The target is a bacterial mycothiol acetyltransferase.

Target sequence: MALRIREGEPKDAEAIARIHVRSWQAAYRGQLSDDYLDGLSVADRLEQHRTALENAGPYRTWVAEEDGRVVGFAVTGPSQDADADERTGELYAVYLDPDRYGRGIGKLLCDHALADLRERGFRAATLWVLETNERARRFYEREGWRPDGLSTRERIDCEFRPTVRYRIEL

Starting minibinder sequence: SLLEQFKNGQPFESENGVKAYISPSGKYFIVYPSGEEEEITYEEFKELLESFGNVDPNEVFFHFILYSLRR

Predicted complex (target, then binder):
Amino acid sequence: MALRIREGEPKDAEAIARIHVRSWQAAYRGQLSDDYLDGLSVADRLEQHRTALENAGPYRTWVAEEDGRVVGFAVTGPSQDADADERTGELYAVYLDPDRYGRGIGKLLCDHALADLRERGFRAATLWVLETNERARRFYEREGWRPDGLSTRERIDCEFRPTVRYRIEL
Amino acid sequence: SLLEQFKNGQPFESENGVKAYISPSGKYFIVYPSGEEEEITYEEFKELLESFGNVDPNEVFFHFILYSLRR
């Protein structure tokens, strides 16, 4: 099987949207309500992702492609957090098709995305992750990310849920 | 920033008191001055924001994606 990382293009919007929705459904089944998860719209996400890819500005999308099919994506760019300077980037997403977990694809995506941030002059990157997303938190910690002490609450499925920020030096 | 606006749940607002927002699950809503809410389509939401004239719909959709990707 041929696996490669490439820059995402507007034509990838449908695959990215499906992975976005499927990853949430897999990660949060049993934690968020079925009505909320099953109500996530691939069609709405498709239009939103296509627009984002067409108007990326300083943001980058990387896709993992296996045998010609997109199976994961990552999004990076400048951090918009209130305490960020111009040398602080953010990993906004690393999502895989759930059927592709455990194959090192997430690491390949992250390594590629962070290398790009470093080459563009960022000196650190942050990410935000739900406190209860233990699989993602273990992955990030194994990959060298550390909590940086900030947390906030995100309104998801009619409840405020804690998210924590992680940081890595580039 | 638009990300902070989404995080704080702040709707977009016209001078006439009509509001618009995207729910956390990605659904689009209009809020009338009476407080009544109605789900609307992507195209209706885009046209509504255009009529407000105080925000670029493309920036709104782009930043909503960034916000929604933060898990």
């Amino acid at each position: 099987m041929a696996l490669r990382i490439r820059e995402g293009e507007p034509k990838d919007a449908e695959a990215i949207a499906r992975i976005h929705v499927r990853s949430w459904q897999a990660a949060y089944r049993g934690q968020l309500s079925d009505d909320y998860l099953d109500g996530l719209s691939v069609a709405d996400r498709l239009e939103q992702h296509r627009t984002a890819l067409e108007n990326a500005g300083p943001y980058r999308t990387w896709v993992a492609e296996e045998d010609g099919r997109v199976v994961g994506f990552a999004v990076t760019g400048p951090s918009q957090d209130a305490d960020a300077d111009e040398r602080t980037g953010e990993l906004y997403a690393v999502y895989l098709d759930p059927d592709r977990y455990g194959r090192g694809i997430g690491k390949l995506l992250c390594d590629h995305a962070l290398a790009d941030l470093r080459e563009r002059g960022f000196r650190a990157a942050t990410l935000w992750v739900l406190e209860t997303n233990e699989r993602a938190r273990r992955f990030y910690e194994r990959e060298g990310w550390r909590p940086d002490g900030l947390s906030t609450r995100e309104r998801i499925d009619c409840e405020f849920r804690p998210t924590v920020r992680y940081r890595i030096e580039l | 920033s638009l990300l902070e606006q989404f995080k704080n749940g702040q709707p977009f607002e016209s001078e006439n008191g009509v509001k618009a927002y995207i729910s956390p699950s990605g659904k689009y809503f209009i809020v009338y001055p009476s407080g009544e809410e109605e789900e609307i389509t992507y195209e209706e939401f885009k046209e509504l924001l255009e009529s407000f004239g105080n925000v670029d719909p493309n920036e709104v959709f782009f930043h909503f994606i960034l916000y929604s990707l933060r898990r």

All structures and binding effects described here are computed, not measured.

What happens when the binder changes S to R at position 1, F to W at position 62 and L to R at position 69?

Prediction: Predicted affinity falls, and the starting design remains the current lead. The variant cannot be placed reliably on the target. Binder L69 normally sits among target H20, F73, V75, A93 and Y95, a largely nonpolar pocket that probably suits a charged arginine poorly, though the other edits may share the blame.

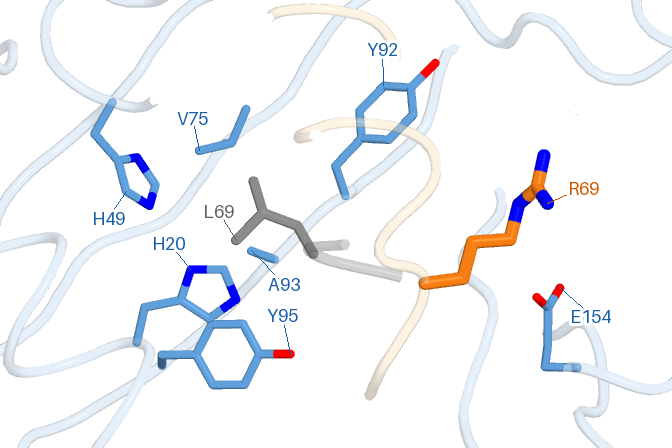
L to R at position 69, with the variant laid onto the earlier pose, showing the old side chain in gray, the new in orange, and target residues including H20, V75, A93 and Y95 in blue. Throughout, dashed lines are the polar contacts of just the one model drawn; the description keeps to bonds found in a majority of the models.

How does the binder fare with Y to L at position 42 and R to K at position 70?

Prediction: The pair is computed to be unfavorable and is dropped. In the current lead, Y42 rests against target E47, while R70 forms salt bridges with target D81 and E90. The variant has no dependable pose. Lysine keeps the charge but may fail to replace arginine's broad hydrogen-bonding group, although neither edit is tested alone.

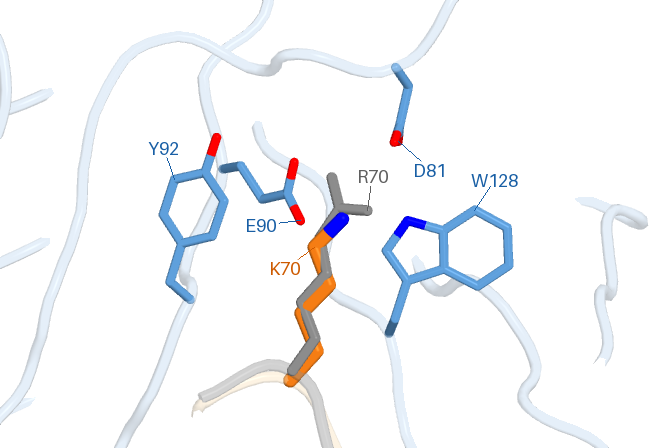
R to K at position 70, with target D81, E90, Y92 and W128.

What does G to W at position 26, in the binder's third strand, do?

Prediction: Expected affinity is about the same, so G26 stays. Glycine only grazes target D44, R45 and Q48, whereas tryptophan lies against them and reaches target H20. However, the backbone hydrogen bond from binder S25 to target R45 disappears, which may cancel the gain.

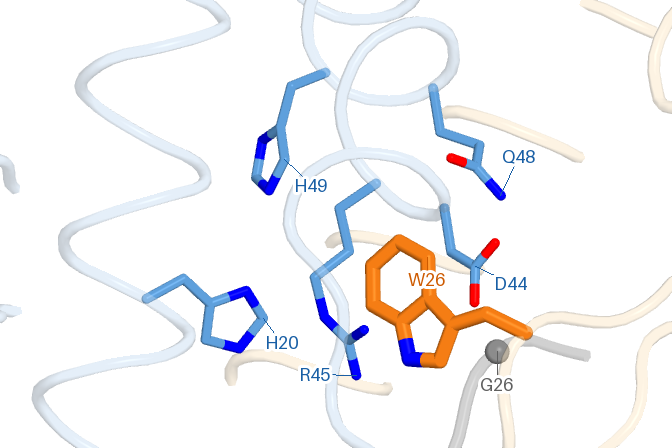
G to W at position 26, with target H20, D44, R45, Q48 and H49.

What follows from L to P at position 3, in the binder's first helix?

Prediction: This edit is expected to reduce affinity and is not kept. Leucine touches target Q80, but with proline no trustworthy complex emerges. Proline lacks a backbone NH and offers less reach, so it may disturb the helix or give up that contact.

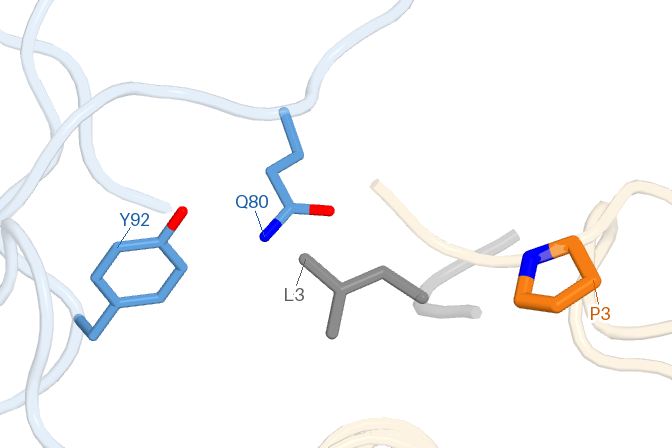
L to P at position 3, laid onto the earlier pose, with target Q80 and Y92.

And what about L to F at position 3?

Prediction: Predicted affinity rises, and this variant becomes the current lead. Phenylalanine keeps the contact with target Q80 and also reaches target Y92, plausibly because a larger, aromatic side chain fits well against tyrosine. Elsewhere, binder Y67 gains a hydrogen bond to target E154 and binder R71 meets target L130, while binder R70 loses touch with target Y92.

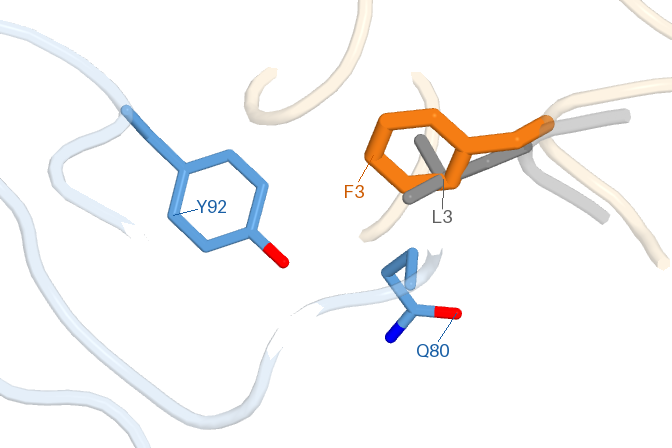
L to F at position 3, with target Q80 and Y92.

How does L to Y at position 66, in the binder's third helix, turn out?

Prediction: It is predicted to be harmful, so L66 stays. Tyrosine retains leucine's contacts with target Y59 and Y92 and adds target A52 and V75. Yet although other contacts also form, binder Y42 and F61 let go of target T51, and binder N58 leaves target N55. The bulkier residue may be nudging its neighbors out of place.

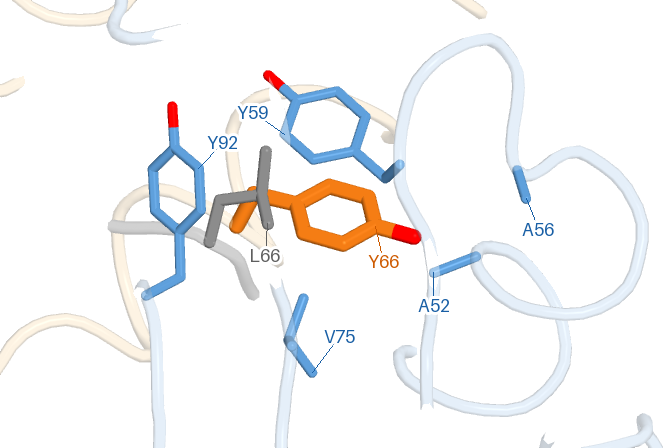
L to Y at position 66, with target A52, Y59, V75 and Y92.

What is the effect of R to H at position 71, the binder's last residue?

Prediction: The edit is computed to be neutral, and R71 is retained. Histidine preserves the contacts with target W24 and I156 and the backbone hydrogen bond to target Y28. It loses target L130, and the salt bridge to target E154 becomes a simple contact, suggesting that this charge pair is dispensable.

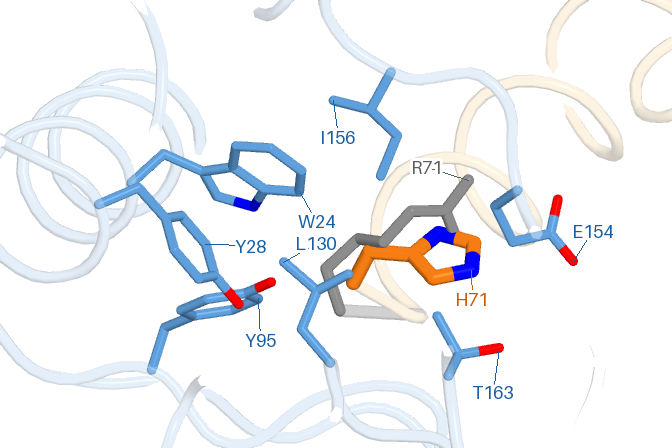
R to H at position 71, with target W24, Y28, L130, E154 and I156.

What comes of combining F to L at position 3, P to W at position 11 and F to Y at position 64?

Prediction: Together they are expected to reduce affinity, and none is kept. In the current lead, F3 meets target Q80 and Y92, F64 meets target Q48, and the loop residue P11 has no lasting partner. The variant's placement is too uncertain to compare contacts. Undoing the earlier gain at position 3 probably costs something, but the starting design holds a pose with leucine there, so the other edits may contribute.

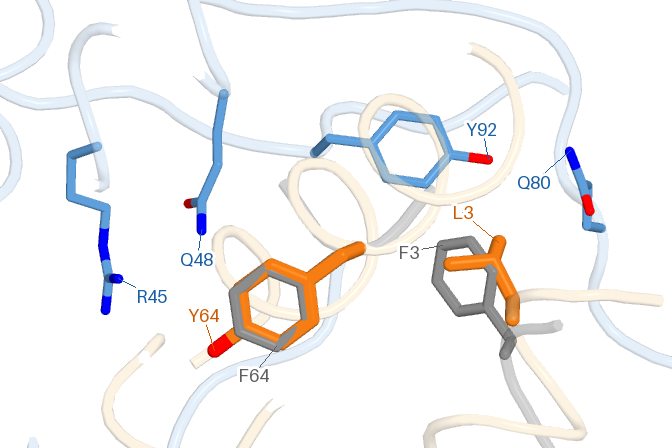
F to L at position 3 and F to Y at position 64, with target R45, Q48, Q80 and Y92.

What does F to W at position 64 do by itself?

Prediction: It is predicted to be harmless but brings no clear gain, so F64 stays. From the third helix, tryptophan still covers target Q48 and extends to target R45, while binder K27 gains a hydrogen bond to the backbone of target G39. The site appears to have room for a larger aromatic ring without needing one.

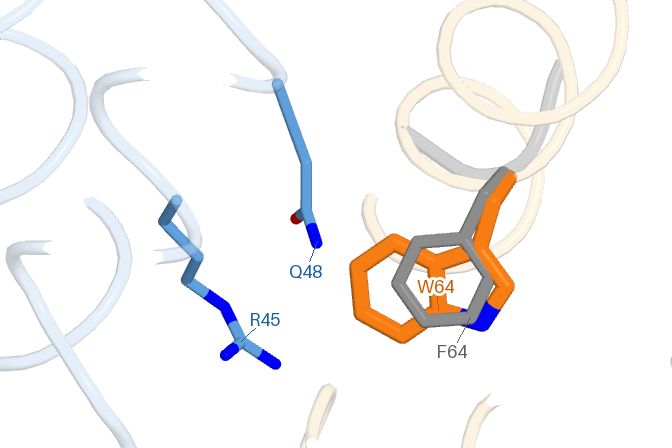
F to W at position 64, with target R45 and Q48.

How does the binder respond to S to D at position 25, in a loop?

Prediction: Predicted affinity holds about level, and the current lead is unchanged. The backbone hydrogen bond to target R45 gives way to a contact with target Y36, possibly an even trade. Despite its negative charge, aspartate shows no salt bridge with that arginine.

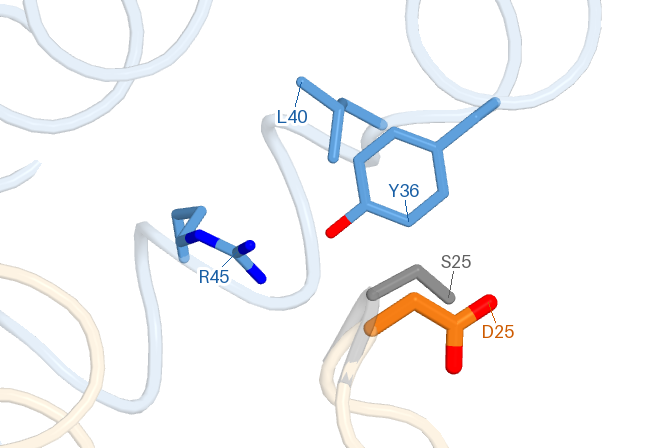
S to D at position 25, with target Y36, L40 and R45.

What happens with F to I at position 61, in the third helix?

Prediction: This edit is expected to enhance affinity and joins the current lead. Phenylalanine leans on target T51, whereas isoleucine engages both target Q48 and T51. Its compact, branched shape may fit better against the carbon atoms of these polar side chains.

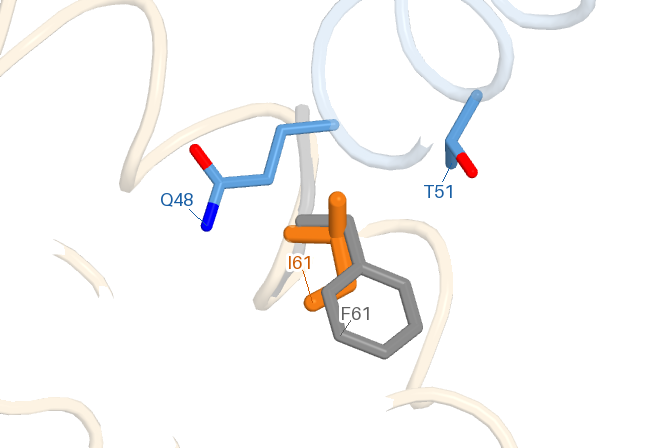
F to I at position 61, with target Q48 and T51.

What results from F to V at position 3, N to T at position 8 and R to I at position 70?

Prediction: Predicted affinity falls sharply, and the variant is set aside. Binder I70 touches target Y92 and W128 but cannot replace arginine's salt bridges to target D81 and E90. Binder V3 loses phenylalanine's hold on target Q80 and Y92, and position 8, previously without a steady partner, only brushes target R155. The losses at positions 3 and 70 are both plausible causes, but their shares cannot be separated.

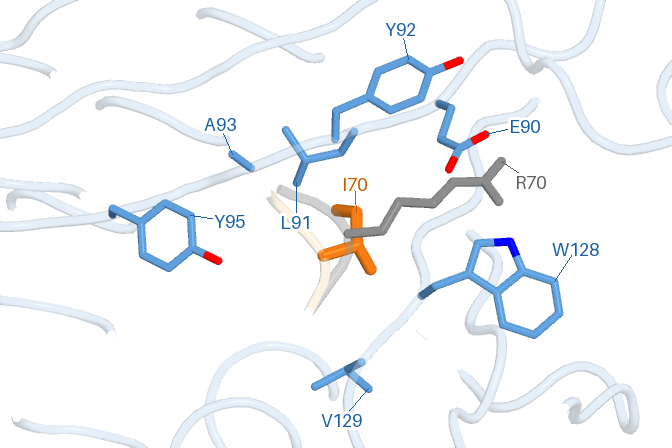
R to I at position 70, with target residues including E90, Y92 and W128.

What about N to H at position 58, in the third helix?

Prediction: The edit is computed to be unfavorable, so N58 stays. Asparagine sits snugly against target T51 and N55, while histidine makes only glancing contact with them. The rigid ring may be harder to seat here than a small amide.

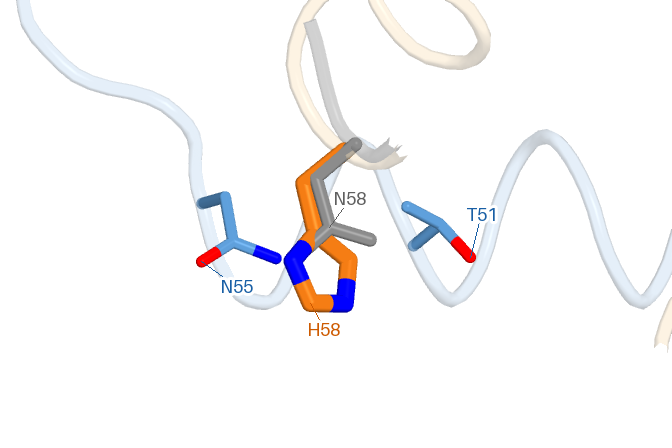
N to H at position 58, with target T51 and N55.

How do N to T at position 58 and F to L at position 62 fare together?

Prediction: The pair is predicted to be helpful, and both edits enter the current lead. Threonine keeps target N55 but gives up target T51, and leucine meets target A52 and Y59 just as phenylalanine does. These contacts do not explain the gain, and neither edit can be credited alone.

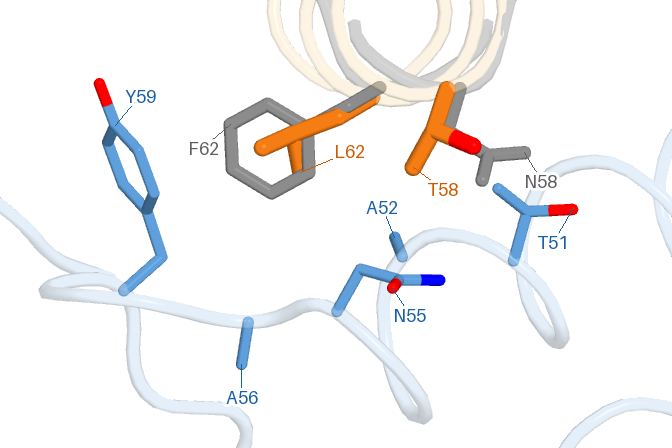
F to L at position 62 and N to T at position 58, with target T51, A52, N55 and Y59.

What is the effect of F to I at position 64?

Prediction: It is expected to reduce affinity greatly, and F64 is retained. Isoleucine loses the contact with target Q48, and the binder settles differently. Its F3 leaves target Y92, and its K7 and S25 lose their hydrogen bonds to target T152 and R45, respectively. New contacts through binder K7 and P24 evidently do not compensate. Since tryptophan is tolerated here, a broad aromatic face may help hold the binder in position.

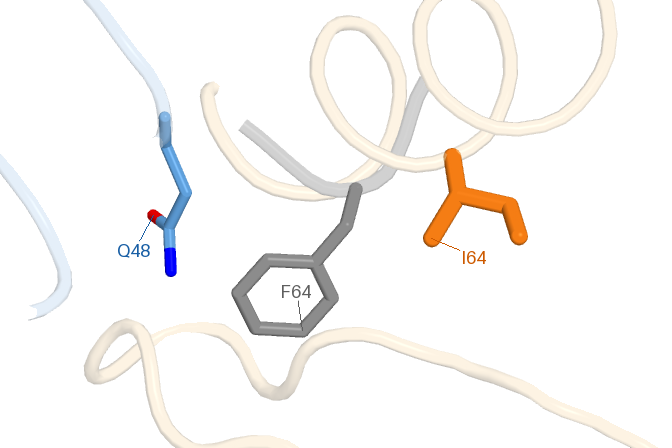
F to I at position 64, with target Q48.

What follows from Y to I at position 42, T to N at position 58 and H to Y at position 63?

Prediction: The combination is computed to be favorable and becomes the current lead. Where histidine only skims target Y59 and Q80, binder Y63 lies against both and hydrogen-bonds to target Y59. The restored binder N58 regains target T51. In the second helix, I42 keeps the contact with target E47 but loses tyrosine's hydrogen bond to target T51, which binder K46 now supplies. The longer reach of Y63 is a plausible contributor, though no edit is isolated.

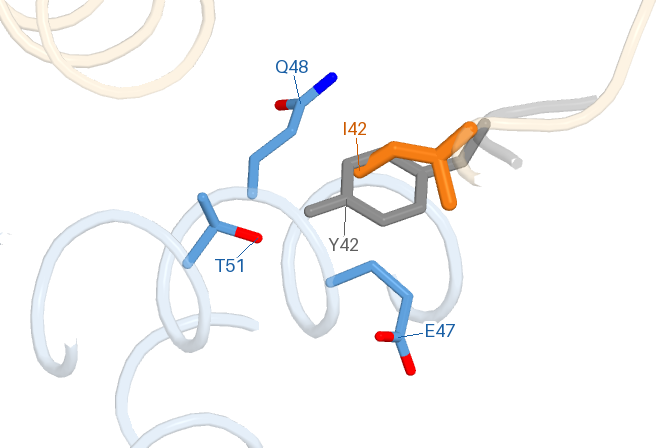
Y to I at position 42, with target E47, Q48 and T51.

This last variant is the best overall, with a confidently modelled interface and predicted binding far better than that of the start. It carries L to F at position 3, Y to I at position 42, F to I at position 61, F to L at position 62 and H to Y at position 63.

Final sequence: SLFEQFKNGQPFESENGVKAYISPSGKYFIVYPSGEEEEITIEEFKELLESFGNVDPNEVILYFILYSLRR

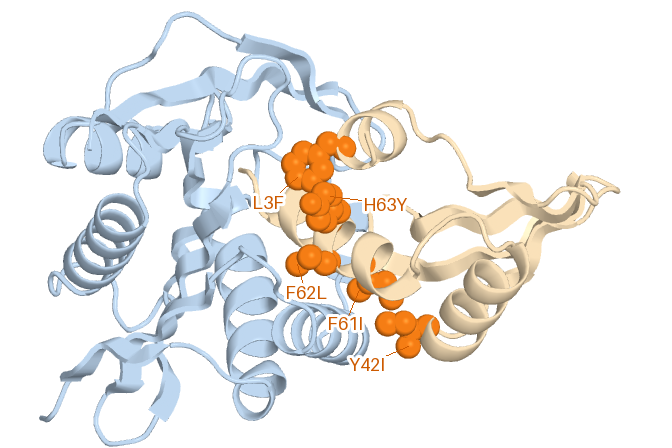
The whole final complex, with the target in pale blue, the binder in pale orange and the side chains that differ from the start as orange spheres.

For this target, the predictions favor a binder whose third helix and tail carry most of the interface. Binder L69 fills the largely nonpolar pocket around target F73, V75 and Y95, and binder R70 pairs with the acidic target D81 and E90. Both look worth preserving, although each is replaced only alongside other edits. Single edits support phenylalanine at binder position 3 to reach target Y92, isoleucine at 61 against target Q48 and T51, phenylalanine or tryptophan at 64 over target Q48, and leucine at 66 beside target Y59 and Y92.

With less certainty, the combined edits favor isoleucine at binder position 42, a small polar residue at 58, leucine at 62 and tyrosine at 63. Positions 25, 26 and 71 tolerate the replacements tried. The predictions argue against proline at 3, histidine at 58, tyrosine at 66 and especially isoleucine at 64, and they suggest avoiding a positive charge at 69 or the loss of arginine at 70.